# Fitting a minibinder to a bacterial antitoxin domain

A tryptophan sits amid a patch of helices and loops on our target, an antitoxin Xre/MbcA/ParS-like toxin-binding domain-containing protein from Xanthomonadales. A 77-residue minibinder is modelled against that patch.

Target: MSTAALFSNLPQGDPLGFGMGAQFHPEKVRDFLQLKKEEVSRLADVSINSVRFDAAIPAAVLEHFEEIAVTCNMVAEAFGGDADKTALWFRTKNPMLGDVSPRDMIRLRRFDRLRRFIIGAMMDRTSMVQQKELYSSEVSR

Starting binder: SVRERLERLIRRLFPGLPDEVIRRLSDLFQQFIDPDSDGRFAFYLEMGIPVSEMSEEDREVLDEVIRELKREIRERQ

In silico complex, binder last:
């Protein structure tokens, strides 16, 4: 059994079609979220003149967009791979995010908070393992 | 109704929220739920609930609501 098989329960797909690895297309993520050049400059902390999405893309931009792409694909799994519904969710204000949209969280450099919010929803299936530990502590009274 | 049961569940999970916020969350969940996908994941995604805060009883109510909402969506199509 490979180490990769142990982590197969994490989202690994690309339902939104951004590409993976060497075939990753960060411009598709930019277009999906409708991010402007100035916003990319701020979130990746690079000069606005260095922002580009071709082979000369700055490493910081590429790394940020890879993480954003994974996060978008996680949400798409909740919606059966529906790209339009996923895009709508990212544009829709959510009271539990402080009444801003998930796209606005990214635009305002709150991506880590948004990511934790989404990952929290993904981790629901592991909660039953934690119940075993609680039971053990109560029995040892 | 299904909507009333959903709102009671949300109020139970978040007892300090104003009624208009509860209705907004209910509307958002109904807007985004997909008959061909995991309804629990969609609910958790909308509400931002920590995994440990939802009891098995509340999950059973949620599953019932999800099943009925999916049925309503399919009937409209």
């Amino acid at each position: 059994m490979s180490t990769a098989a142990l982590f197969s329960n994490l989202p690994q797909g690309d339902p939104l079609g951004f590409g993976m690895g060497a075939q990753f297309h960060p411009e598709k993520v930019r277009d999906f979220l409708q991010l402007k050049k100035e916003e990319v400059s701020r979130l990746a902390d690079v000069s606005i003149n260095s922002v580009r999405f071709d082979a000369a893309i700055p490493a910081a931009v590429l790394e940020h967009f890879e993480e954003i792409a994974v996060t978008c694909n996680m949400v798409a799994e909740a919606f059966g791979g529906d790209a339009d519904k996923t895009a709508l969710w990212f544009r829709t204000k959510n009271p539990m995010l402080g009444d801003v949209s998930p796209r606005d969280m990214i635009r305002l450099r709150r991506f880590d908070r948004l990511r934790r919010f989404i990952i929290g929803a993904m981790m629901d299936r592991t909660s039953m393992v934690q119940q075993k530990e609680l039971y053990s502590s109560e029995v040892s009274r | 109704s299904v909507r009333e049961r959903l709102e009671r569940l949300i109020r139970r999970l978040f007892p300090g929220l104003p009624d208009e916020v509860i209705r907004r969350l209910s509307d958002l969940f109904q807007q985004f739920i997909d008959p061909d996908s995991d309804g629990r994941f969609a609910f958790y995604l909308e509400m931002g609930i920590p995994v440990s805060e939802m009891s098995e009883e509340d999950r059973e109510v949620l599953d019932e609501v999800i099943r009925e909402l999916k049925r309503e969506i399919r009937e409209r199509q």

All structures and outcomes here are computed, not measured, and may be mistaken. Each step makes one or two swaps in the parent, the best binder so far.

## Step 1

Problem: Y44, in the binder's third helix, rests on target A121. Is Y44G predicted to improve, impair or maintain binding?

Solution: It is predicted to improve binding, and the variant becomes the parent. Glycine only grazes A121, while binder P50 and S52 gain contact with target G120 and D124. Removing the ring may let that loop settle closer.

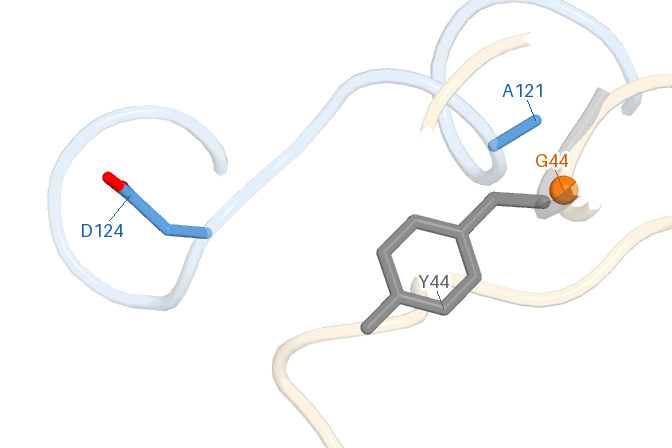
Y44G near target A121 and D124, with the old side chain gray, the new residue orange and the target blue. Each close-up shows one of several predicted models, with close polar atoms joined by dashes; only those that persist from model to model count as bonds in the text.

## Step 2

Problem: Binder R24 touches target P95 and salt-bridges D99, while binder E46 hydrogen-bonds to target W89 and N94. Is the R24D, E46Y variant a poorer binder than the parent?

Solution: Yes, it is predicted to be far poorer. The salt bridge and the W89 hydrogen bond vanish, though tyrosine lies against W89. Aspartate may repel target D99, but neither swap can be blamed alone.

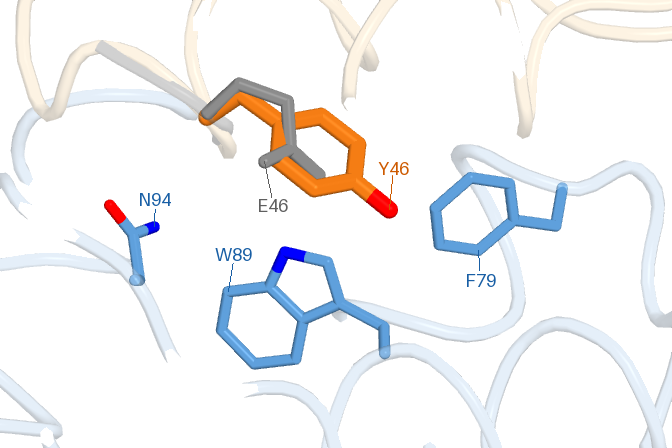
E46Y beside target F79, W89 and N94.

## Step 3

Problem: F41, in the binder's third helix, contacts target M74, A78, A121 and M122. How would F41K change engagement?

Solution: Predicted engagement weakens sharply, and no reliable pose emerges. In this parent, lysine may not make up for the ring's lost hydrophobic packing.

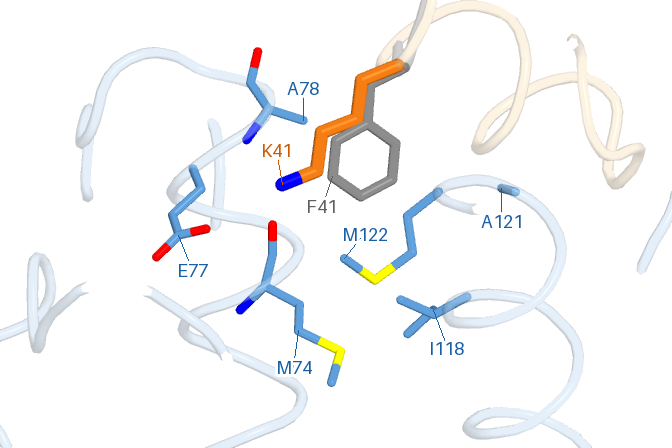
F41K laid onto the parent's pose, near target M74, A78, A121 and M122.

## Step 4

Problem: F32, in the binder's second helix, nestles among target F79, K85, L88, W89 and T92. Is F32S expected to improve, impair or maintain binding?

Solution: It is expected to impair binding severely. Serine keeps only F79, and the binder's salt bridge to K85 and hydrogen bond to W89 also go. A small polar group probably leaves this pocket underfilled.

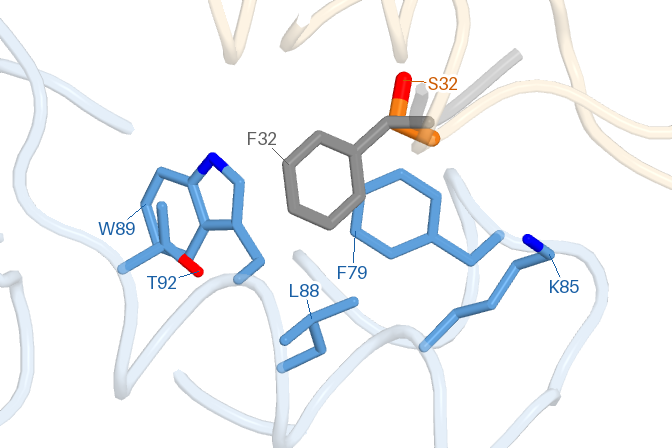
F32S among target F79, K85, L88, W89 and T92.

## Step 5

Problem: Binder loop residue F14 leans on target M96, and binder Q31 brushes target K85 and L88. Is the F14Y, Q31R variant a poorer binder?

Solution: Yes, it is computed to be poorer. Tyrosine retains M96 and arginine settles against L88, so the contacts do not explain the decline.

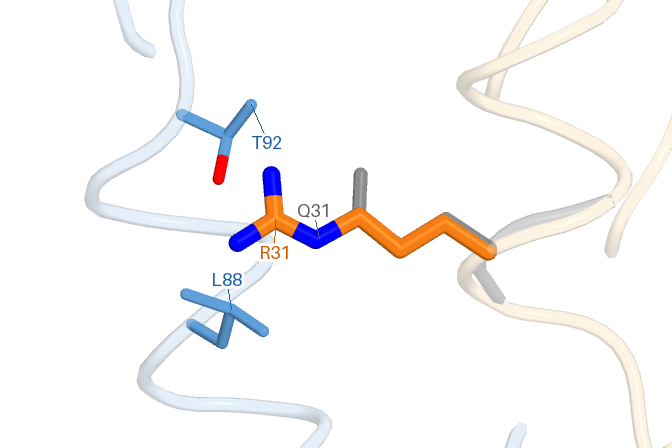
Q31R beside target L88 and T92.

## Step 6

Problem: Binder loop residue D34 salt-bridges target K85 but lies near the like-charged D82. How would D34P change engagement?

Solution: Modelled engagement weakens. Proline only skims target A78 and F79. Losing the bridge, or stiffening the loop, may outweigh any relief from repulsion.

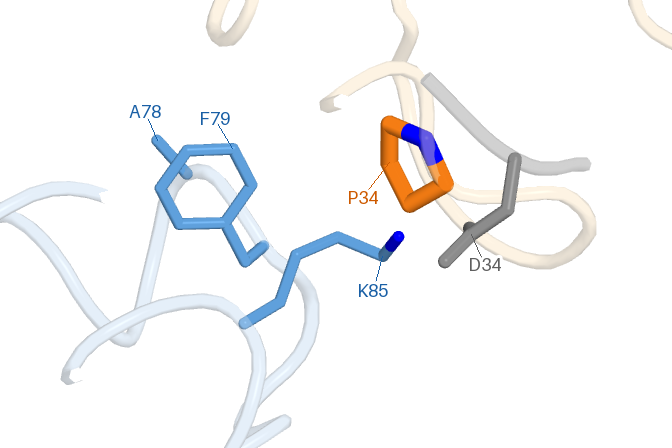
D34P near target A78, F79 and K85.

## Step 7

Problem: Binder G44 grazes target A121, and binder S52 rests on target D124. Are G44W and S52K together predicted to improve, impair or maintain binding?

Solution: They are predicted to impair it greatly. Tryptophan reaches target A121, D124 and R125, but lysine scarcely meets D124 and binder P50 leaves target G120. Bulk at 44 may push the loop away, consistent with step 1, though S52K could contribute.

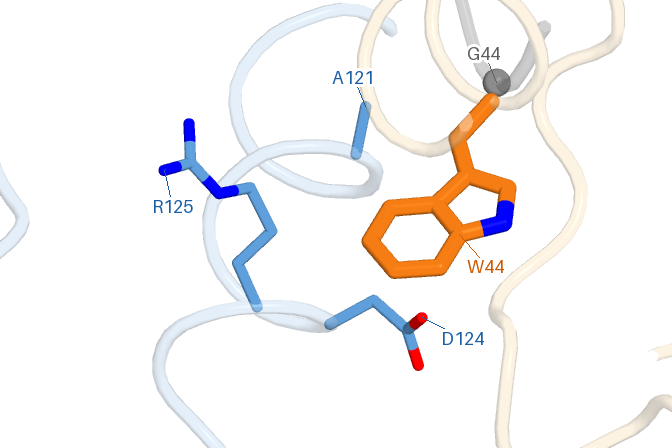
G44W beside target A121, D124 and R125.

## Step 8

Problem: Binder F41 covers target M74, A78, A121 and M122. Is the F41Y variant a poorer binder?

Solution: Yes, it is predicted to be much poorer. Tyrosine hydrogen-bonds to target R125 but gives up M74 and A121. Accommodating the hydroxyl may pull the ring from its hydrophobic seat.

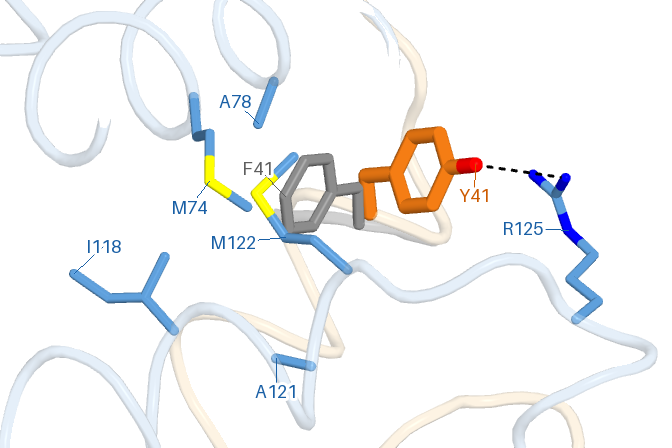
F41Y among target M74, A78, A121, M122 and R125.

## Step 9

Problem: L25, in the binder's second helix, lies on target loop residues P95 and M96. How would L25A change engagement?

Solution: Engagement is expected to weaken. Alanine hardly reaches either residue, and binder V21 and R24 lose P95. Binder L17 and L28 pick up contacts with the loop, apparently too little to replace leucine.

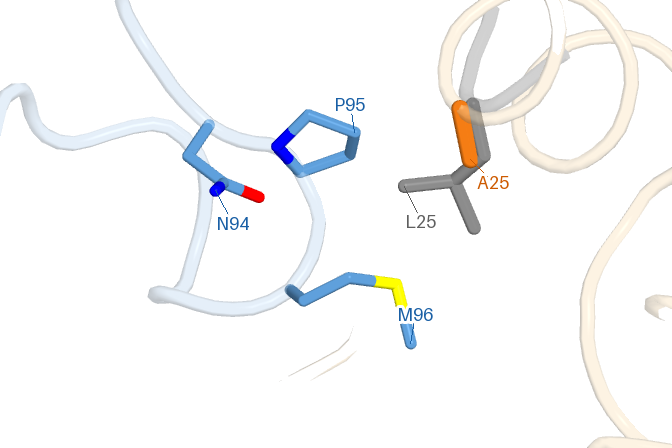
L25A beside target N94, P95 and M96.

## Step 10

Problem: The parent keeps L25 against target P95 and M96. Is L25R expected to improve, impair or maintain binding?

Solution: It is expected to impair binding badly. The complex cannot be modelled with confidence, perhaps because a charge is costly to bury against these nonpolar side chains.

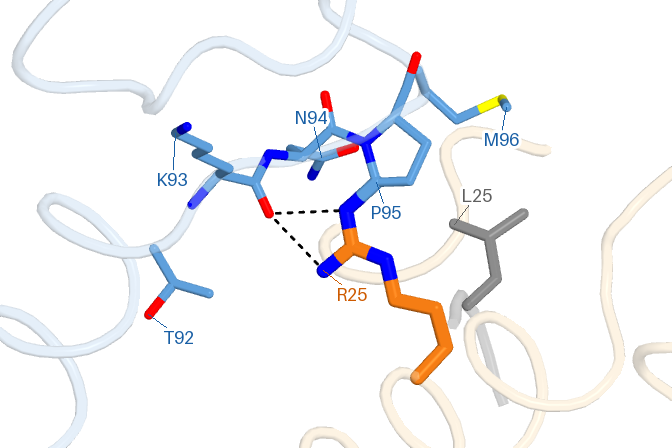
L25R near target residues T92 through M96.

## Step 11

Problem: L25K replaces the same leucine on target P95 and M96. Is this variant a poorer binder?

Solution: Yes, predicted binding is far poorer, again without a dependable pose. Lysine's charged tip probably suits this spot no better than arginine's.

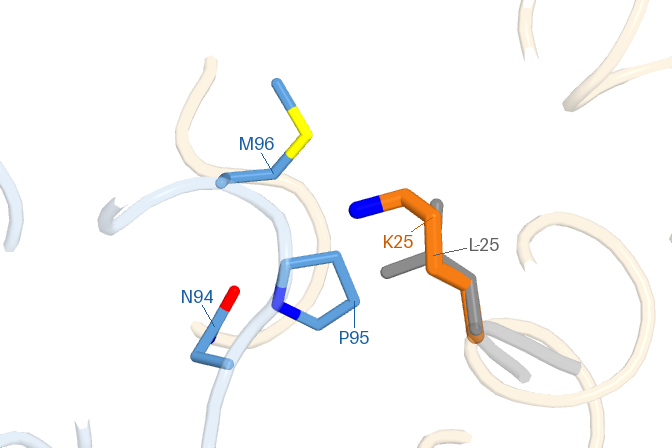
L25K near target N94, P95 and M96.

## Step 12

Problem: L45, in the binder's third helix, sits among target V75, F79, W89 and I118. How would L45M change engagement?

Solution: Computed engagement falls steeply. Methionine loses F79, and binder F41 loses target M74. Both side chains are hydrophobic, so leucine's branched shape probably matters.

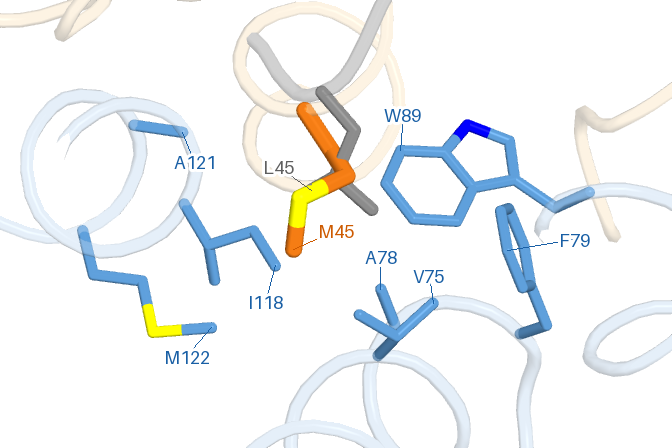
L45M among target V75, F79, W89 and I118.

## Step 13

Problem: Binder E46 hydrogen-bonds to target W89 and has a backbone hydrogen bond with N94. Is E46I predicted to improve, impair or maintain binding?

Solution: It is predicted to improve binding, and joins Y44G in the parent. The N94 bond stays and the W89 bond goes. No new contact explains the gain, though isoleucine may be easier than glutamate to shield from water.

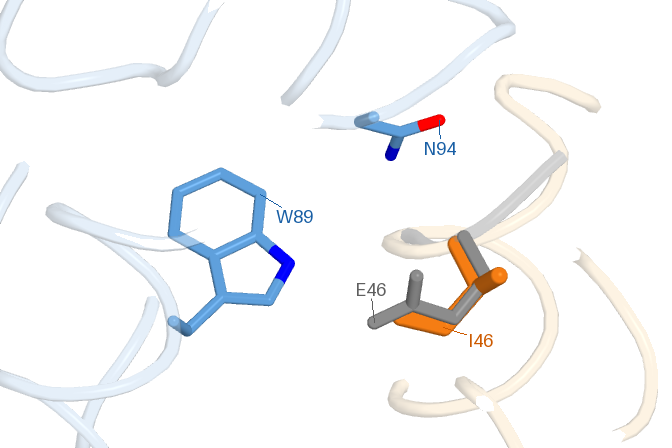
E46I beside target W89 and N94.

## Step 14

Problem: Binder F32 now touches target F79, K85, L88 and W89. Is the F32M variant a poorer binder?

Solution: Yes, it is modelled as far poorer. Methionine keeps the hydrophobic partners but loses K85, as does binder D34. As with serine, the pocket seems to miss the broad, rigid ring.

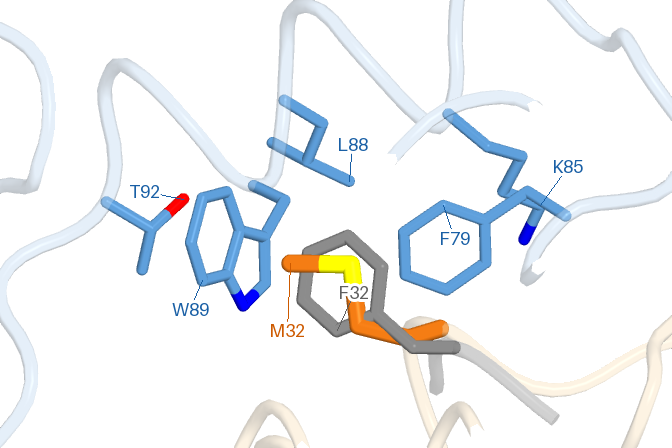
F32M among target F79, K85, L88 and W89.

## Step 15

Problem: Binder F41 contacts target M74, A78, A121 and M122, while binder M47 brushes target M96 and F117. How would F41E with M47F change engagement?

Solution: Predicted engagement weakens greatly. Glutamate salt-bridges target R125 but keeps only A78 of the old partners, and binder F47 remains peripheral. Lost packing at 41 is a plausible cause, though the swaps are not separated.

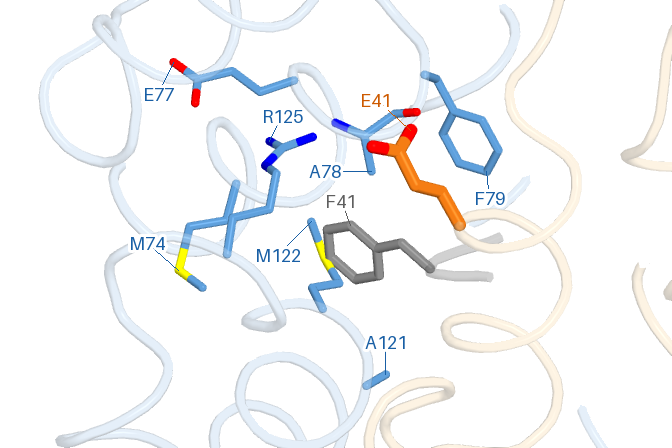
F41E near target M74, A78, M122 and R125.

## Step 16

Problem: Binder F41 holds those same partners, and its neighbor A42 just skims target A78 and F79. Are F41K and A42V together expected to improve, impair or maintain binding?

Solution: They are expected to improve it, and both are kept. Lysine lies along target A78 and M122, valine meets F79, and binder F32 and L45 gain target T92 and M122. F41K alone fares badly in step 3, so valine's packing may compensate, although this parent also carries E46I.

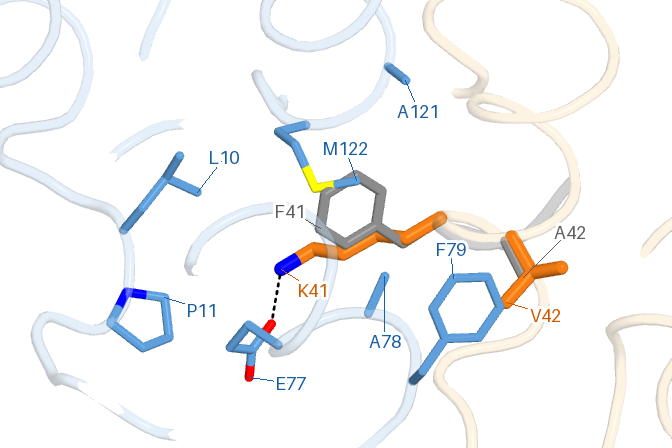
F41K and A42V near target A78, F79, A121 and M122.

## What this target wants

The best design comes from step 16. It carries F41K, A42V, Y44G and E46I, and is predicted to bind far better than the start, with a confidently modelled interface.

Final binder: SVRERLERLIRRLFPGLPDEVIRRLSDLFQQFIDPDSDGRKVFGLIMGIPVSEMSEEDREVLDEVIRELKREIRERQ

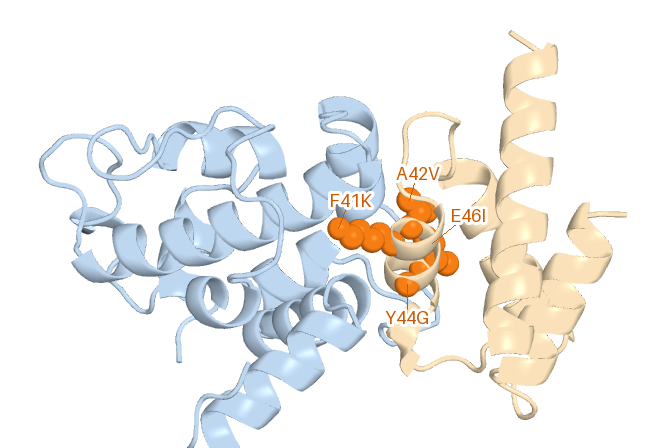
The final complex, with the target pale blue, the binder pale orange and side chains changed from the start as orange spheres.

The predictions favor three hydrophobic anchors on the binder: phenylalanine at 32 and leucine at 45 around target F79 and W89, and leucine at 25 on target P95 and M96. Shape appears to count, since even methionine is a poor substitute at 32 or 45. Nearby, the best design retains salt bridges from binder R24 to target D99 and from binder D34 to target K85.

In the binder's third helix, the predictions favor glycine at 44 and isoleucine at 46. Position 41 prefers phenylalanine while 42 is alanine, but lysine paired with valine at 42 does better in the final background. The predictions argue against shrinking 25 or 32, placing positive charge at 25, proline at 34 and large rings at 44.